The target, a SnoaL-like domain-containing protein: MNLSQKQIAVRFLELAAAGEVDEAYSNYTAPNFKHHNPYYAGDTTSLREGMRESAIETPNKVFDVQHVIEEGDLVAVHSKLEMQMNGLTTLAVVHICRFEKGKIAEFWDIGQVQPDPLVNESGMF

The starting antibody Fv: VH: QITLKESGPTLVKPTQTLTLTCTFSGFPSDISHLQVSWIRQPPGKALEWLASIHWPDRNVNNPSLKSRLTVTKDTSKNQVVLTMTNMDPVDTATYYCARILIIFWFIVGFYIWGQGTLVTVSS VL: DIQMTQSPSSLSTSVGDRVTITCRASQDIGYGLAWYQQKPGKAPKLLIYAANLLYSGVASRFSGSGSGTDFTFTISSLQPEDVATYFCQQTFSFPYTFGQGTKLEIK

The site combined a hydrophobic patch on the target's strands (Leu81, Met83, Leu91, Val93), two loop regions (Tyr39 and Tyr40; Met85 and Asn86) and an acidic helix (Glu49, Glu53, Glu57). In the starting design, CDR-H3 covered the strands, CDR-H1 and CDR-H2 lay near the start of the helix, and VL met the Met85 loop. Binder residues are marked VH or VL and numbered sequentially along each chain; unmarked residues belong to the target. All structures and binding outcomes here were computed, not measured. Each round was compared with the best design so far, called the template.

In the first round, VH Trp55Gly improved predicted binding and was carried forward. The CDR-H2 tryptophan had rested against Thr45, whereas glycine only grazed Ala41, Asp43 and Ser46. Elsewhere, VL Leu54 gained a contact with Asn86. A bulky ring may have fitted poorly at this polar edge of the site.

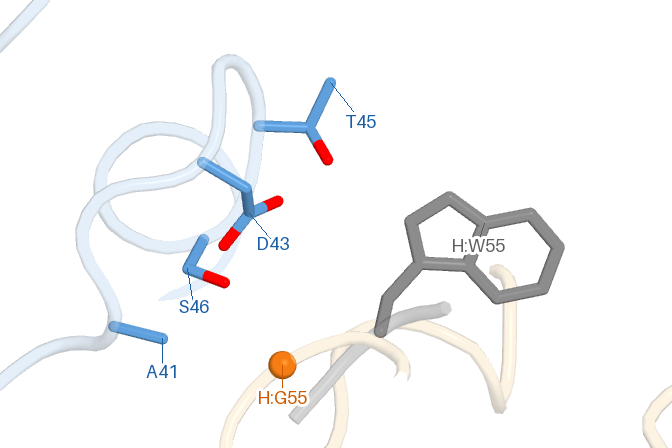
VH Trp55Gly near Asp43, Thr45 and Ser46, with the old side chain in gray, the new one in orange and target residues in blue. Dashes in these pictures mark polar contacts in a single prediction; the text counts only contacts that most of the models share.

VH His54Ile + VH Ile102Tyr gave a poorer predicted binder. VH position 54 stayed marginal to Ala41, and the new tyrosine kept the isoleucine's contacts with Tyr39 and Tyr40. VH Pro28 reached Ile56, but VH Leu101 and VH Tyr111 lost Glu53, and VH Phe106 lost Met83. The larger ring may have displaced its CDR-H3 neighbours, although neither mutation was tested alone.

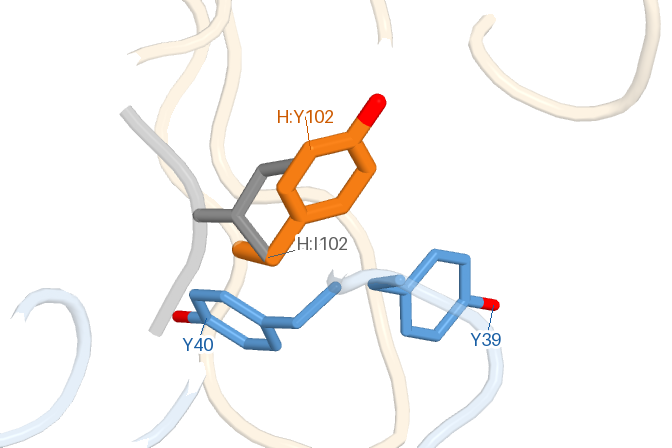
VH Ile102Tyr beside Tyr39 and Tyr40.

VH Ile103Leu was predicted to be highly beneficial and entered the template. Isoleucine had leaned on Met83, while leucine lay against Ser54 on the helix. VH Phe104 also gained Gly50, and VH Trp105 gained Leu81. The two isomers differ only in branching, so moving the branch away from the backbone probably let the loop settle between helix and strands.

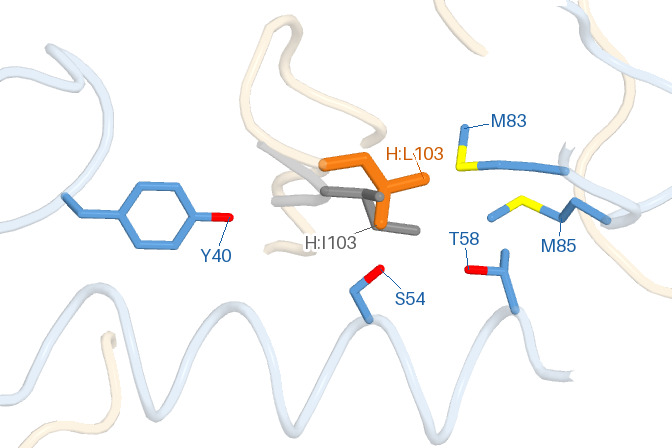
VH Ile103Leu among Tyr40, Ser54, Met83 and Met85.

Predicted binding was reduced by VH Trp105Leu. Leucine still reached Val93, Asp109, Ile110 and Gly111, but gave up the tryptophan's contacts with Leu81 and Leu91. It seemed too small to cover the hydrophobic surface that the indole had spanned.

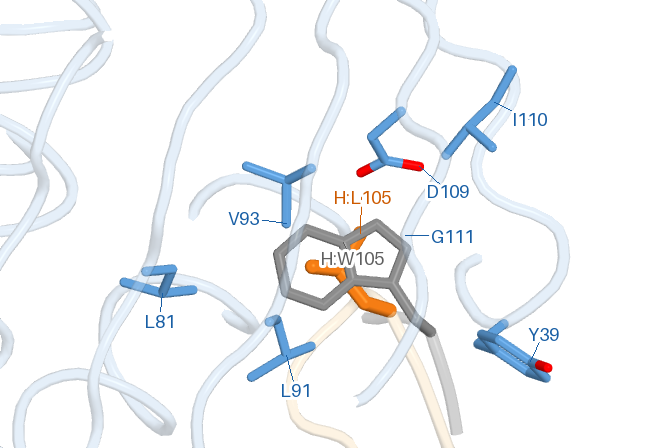
VH Trp105Leu with Leu81, Leu91, Val93 and Asp109 to Gly111.

The next mutation, VL Phe92Tyr, was predicted to be very harmful. Neither side chain at this CDR-L3 position made a lasting contact with the target, so the contacts did not explain the cost of the added hydroxyl.

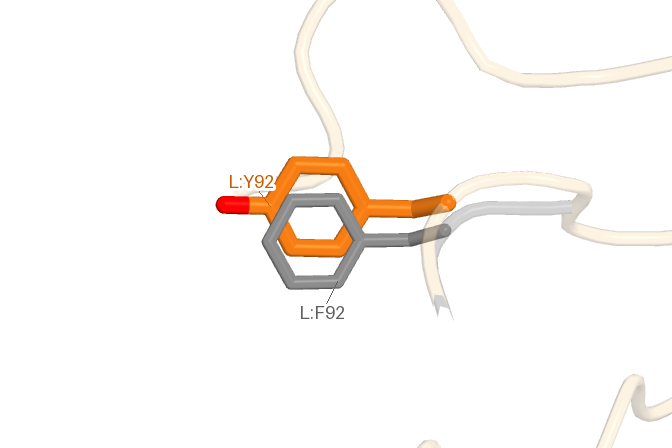
VL Phe92Tyr, with no target residue close enough to be drawn.

VH Leu103Asn made a poorer predicted binder. Asparagine touched Met83 instead of Ser54, VH Leu101 came away from Glu53 and Glu57, and VH Phe104 lost its backbone hydrogen bond to Tyr40. A polar amide, though close to leucine in shape, apparently could not hold the loop in the same place.

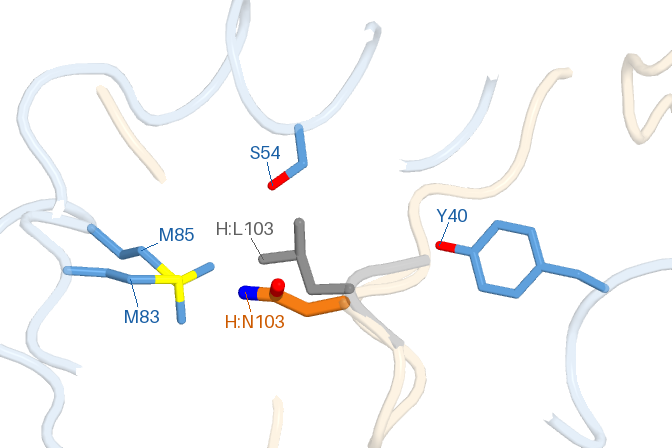
VH Leu103Asn near Tyr40, Ser54, Met83 and Met85.

With VH Trp105Arg, predicted binding was sharply reduced. Arginine kept Ile110 and Gly111 and hydrogen-bonded to the Gly111 backbone, but left Leu81, Leu91, Val93 and Asp109. VH Phe104 took over part of that surface and lost its backbone hydrogen bonds to Asn37 and Tyr40. A flexible, charged side chain was probably a poor substitute for a flat ring on this largely nonpolar patch.

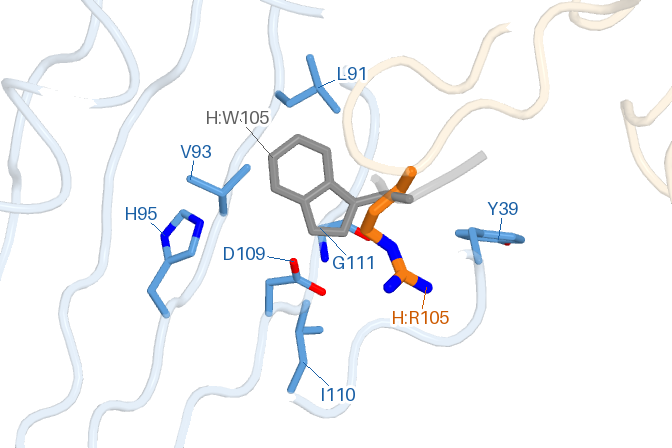
VH Trp105Arg with Leu91, Val93, His95 and Asp109 to Gly111.

VL Tyr55Gly was predicted to be strongly deleterious. The backbone hydrogen bond from this CDR-L2 position to Asn86 survived, but the ring's contact with Met85 disappeared. VH Leu103 picked up Met85, evidently without compensating. Both the lost aromatic cover for the methionine and glycine's flexibility could have contributed.

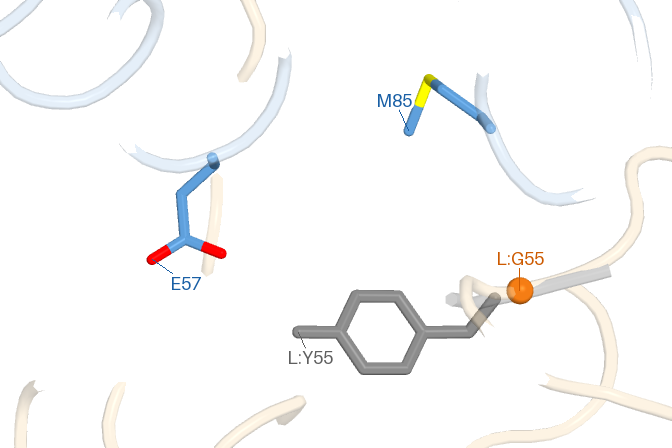
VL Tyr55Gly beside Glu57 and Met85.

VH Leu101Lys reduced predicted binding. Leucine had lain along Glu53 and Glu57, whereas lysine formed a salt bridge with Glu57. Meanwhile, VH Leu103 moved from Ser54 to Met85, and VL Tyr55 lost Met85. The charge matched the acidic helix, but seemingly did not repay the disturbed packing.

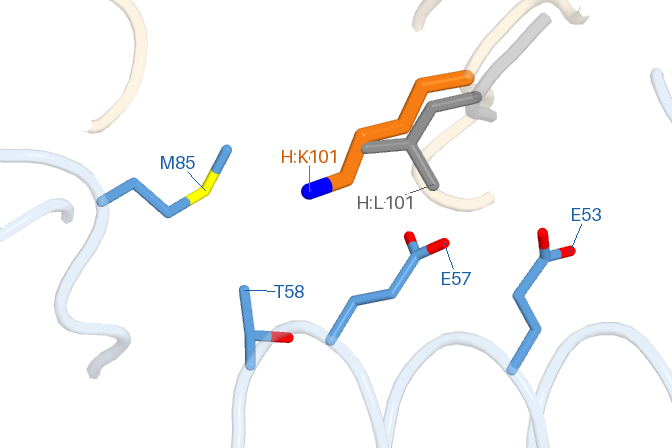
VH Leu101Lys near Glu53, Glu57, Thr58 and Met85.

VH Ile107Trp was predicted to be harmful. Isoleucine had touched only Tyr39; tryptophan reached Tyr40 as well, and the Fv shifted on the target. New contacts included a salt bridge from VH Arg99 to Glu57, but VH Leu101 lost Glu53 and Glu57. The indole may have been too large to fit without moving the rest of the interface.

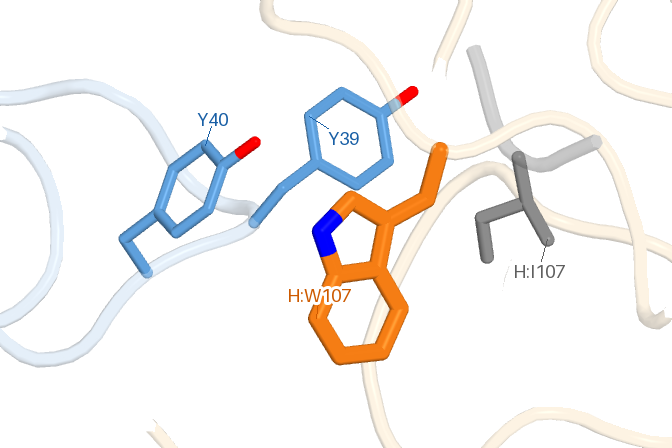
VH Ile107Trp beside Tyr39 and Tyr40.

Predicted binding was essentially unchanged by VH Arg99Asn, and the template kept its arginine. The salt bridge with Glu53 gave way to a glancing contact, while VH Gln35 gained a hydrogen bond to the Tyr39 backbone. Either the bridge contributed little or the new bond offset its loss.

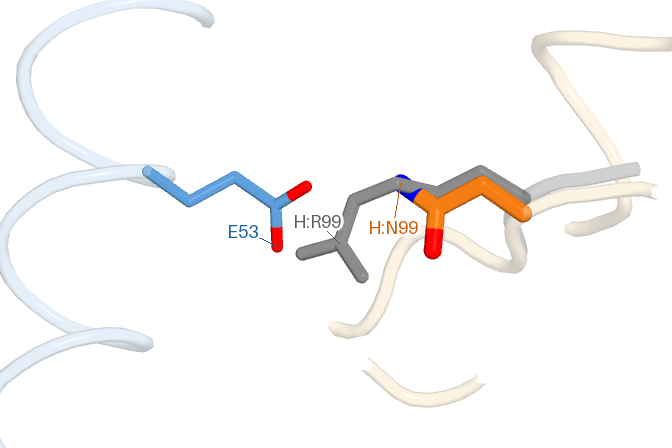
VH Arg99Asn near Glu53.

VH Asp30Ser + VH Phe104Ile produced a better predicted binder, which became the template. The aspartate had had no stable partner, whereas serine lay against Arg52 and hydrogen-bonded to it through the backbone. VH Ser32 and VH His33 gained hydrogen bonds to Glu49 as VH Ser29 lost its own. VH Ile104 gave up Leu47 and Gly50 but retained the contacts with Tyr40, Met51 and Ser54 and the backbone bonds to Asn37 and Tyr40. Less negative charge near the acidic helix, less bulk in CDR-H3, or both might have been responsible.

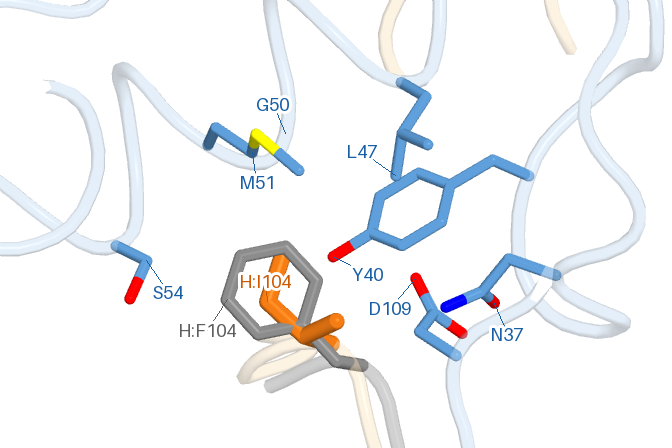
VH Phe104Ile among Asn37, Tyr40, Leu47, Gly50, Met51 and Ser54.

VH Pro56Arg was predicted to be deleterious. Proline had sat against Asp43, and arginine found no steady partner despite that nearby acid. VH Ser30 also lost Arg52, and VH Ser32 its bond to Glu49. The rigid proline may have maintained a useful CDR-H2 shape.

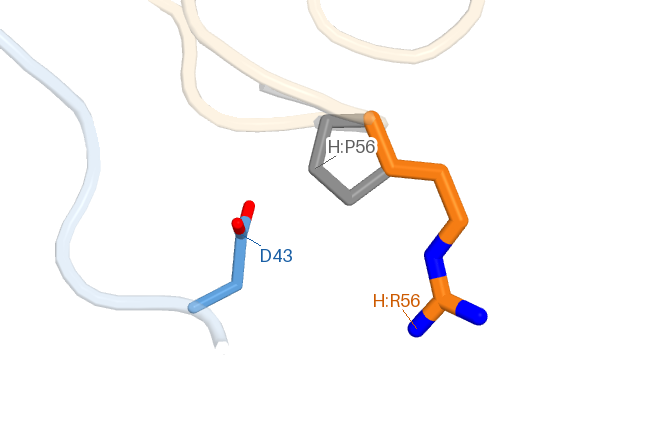
VH Pro56Arg near Asp43.

VH Ile31Ala was predicted to be harmless, but was not carried forward. Alanine only brushed Glu49, where isoleucine had made full contact. VH His33 gained Ser46, while VH Leu34 lost Gly50 and VH Arg99 its salt bridge with Glu53. A large side chain seemed unnecessary at this CDR-H1 position.

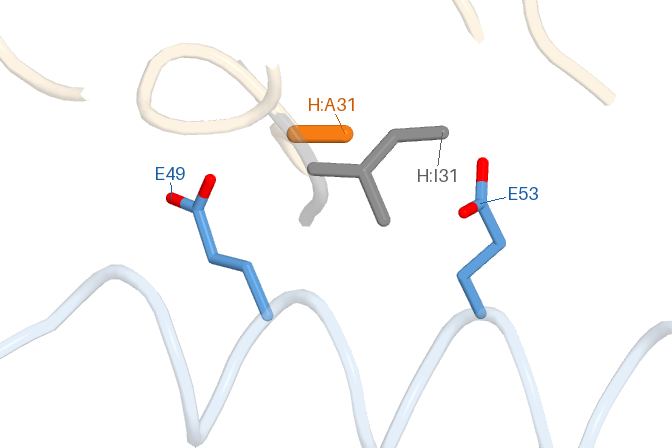
VH Ile31Ala beside Glu49 and Glu53.

VH Ser30Ile left predicted binding about the same, and serine stayed in the template. Isoleucine lost Arg52 and merely skimmed Glu49, and the backbone bonds from VH Ser32 and VH His33 to Glu49 disappeared. Those contacts therefore looked dispensable. The earlier double mutation could still have owed its predicted benefit either to removing the aspartate or to VH Phe104Ile.

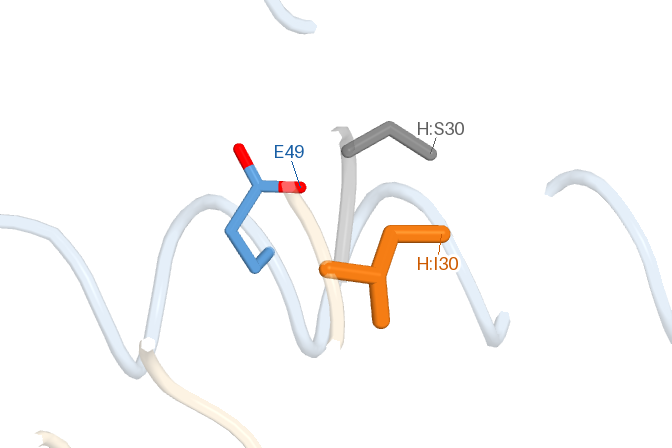
VH Ser30Ile near Glu49, with the old binder superimposed on the new pose.

VH Leu103Tyr yielded a much poorer predicted binder. In this template leucine touched both Ser54 and Met83, whereas tyrosine lay against Glu57, Thr58 and Met85. CDR-H1 also lost bonds to Arg52 and Glu49. The ring was probably too large for the space between helix and strand.

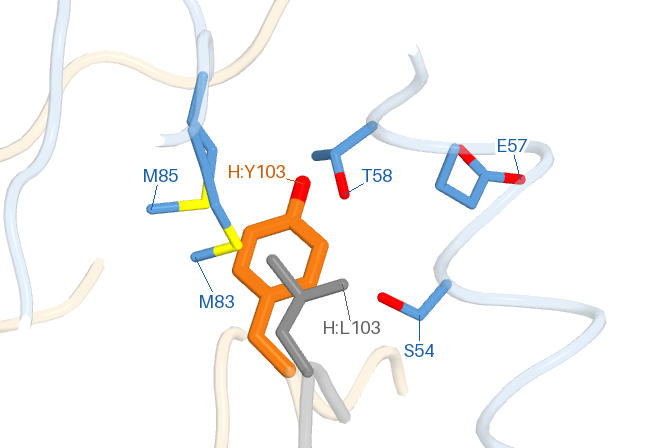
VH Leu103Tyr among Ser54, Glu57, Thr58, Met83 and Met85.

VL Tyr49Ile greatly reduced predicted binding. Both side chains at this framework position touched Met85, so the local contacts offered little explanation. CDR-H1 lost bonds to Arg52 and Glu49, but VH Ser30Ile had shed the same ones without a predicted cost. A flat ring may have supported the methionine or the neighbouring binder loops better than a branched chain.

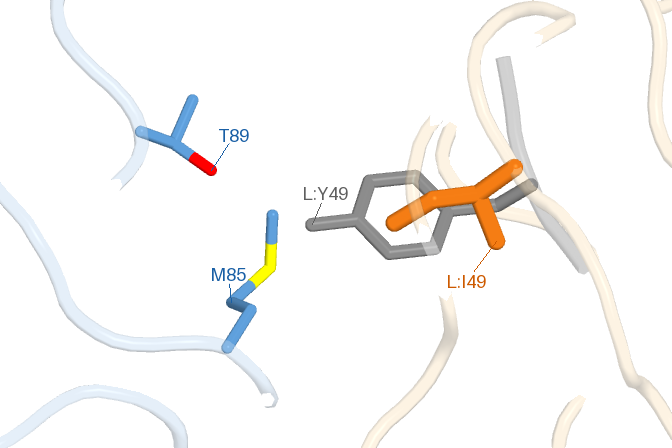
VL Tyr49Ile beside Met85 and Thr89.

The best design overall carried VH Asp30Ser + VH Trp55Gly + VH Ile103Leu + VH Phe104Ile. It was a far better predicted binder than the start, and its interface was modelled with confidence.

Its sequence: VH: QITLKESGPTLVKPTQTLTLTCTFSGFPSSISHLQVSWIRQPPGKALEWLASIHGPDRNVNNPSLKSRLTVTKDTSKNQVVLTMTNMDPVDTATYYCARILILIWFIVGFYIWGQGTLVTVSS VL: DIQMTQSPSSLSTSVGDRVTITCRASQDIGYGLAWYQQKPGKAPKLLIYAANLLYSGVASRFSGSGSGTDFTFTISSLQPEDVATYFCQQTFSFPYTFGQGTKLEIK

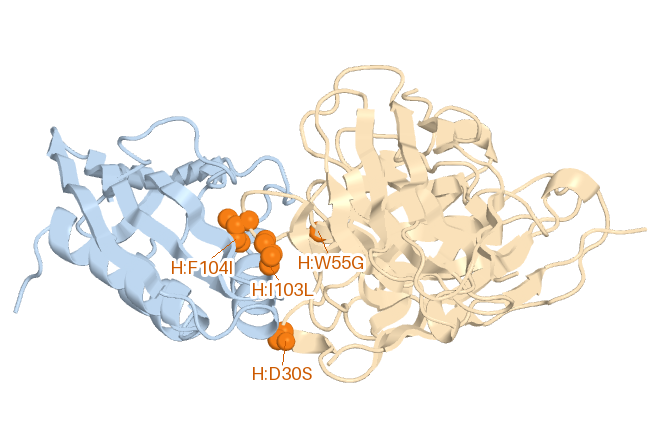
The whole final complex, with the target in pale blue, the binder in pale orange and side chains that differ from the start as orange spheres.

Against this target, the predictions favored a hydrophobic CDR-H3 with closely fitted side chains. VH position 105 did best with tryptophan spread across Leu81, Leu91 and Val93, rather than a smaller or charged residue. VH position 103 favored leucine, the only residue tried there that reached Ser54, over beta-branched, polar or aromatic alternatives. VH Leu101 suited the helix better than lysine, and VH Ile107 suited Tyr39 better than tryptophan. VH Ile102 and VH Ile104 supplied backbone hydrogen bonds to the Tyr40 loop, though their side chains were varied only in double mutations.

Around that core, the predictions favored VL Tyr49 and VL Tyr55 against Met85, VL Phe92 despite its lack of steady contact, and a compact VH Gly55 and VH Pro56 near Asp43. VH positions 30, 31 and 99 tolerated the single mutations tried. The changes to avoid were stripping the aromatic rings from the strand patch or Met85, adding bulk within CDR-H3, and trading a fitted nonpolar contact for a positive charge, even next to an acidic target residue.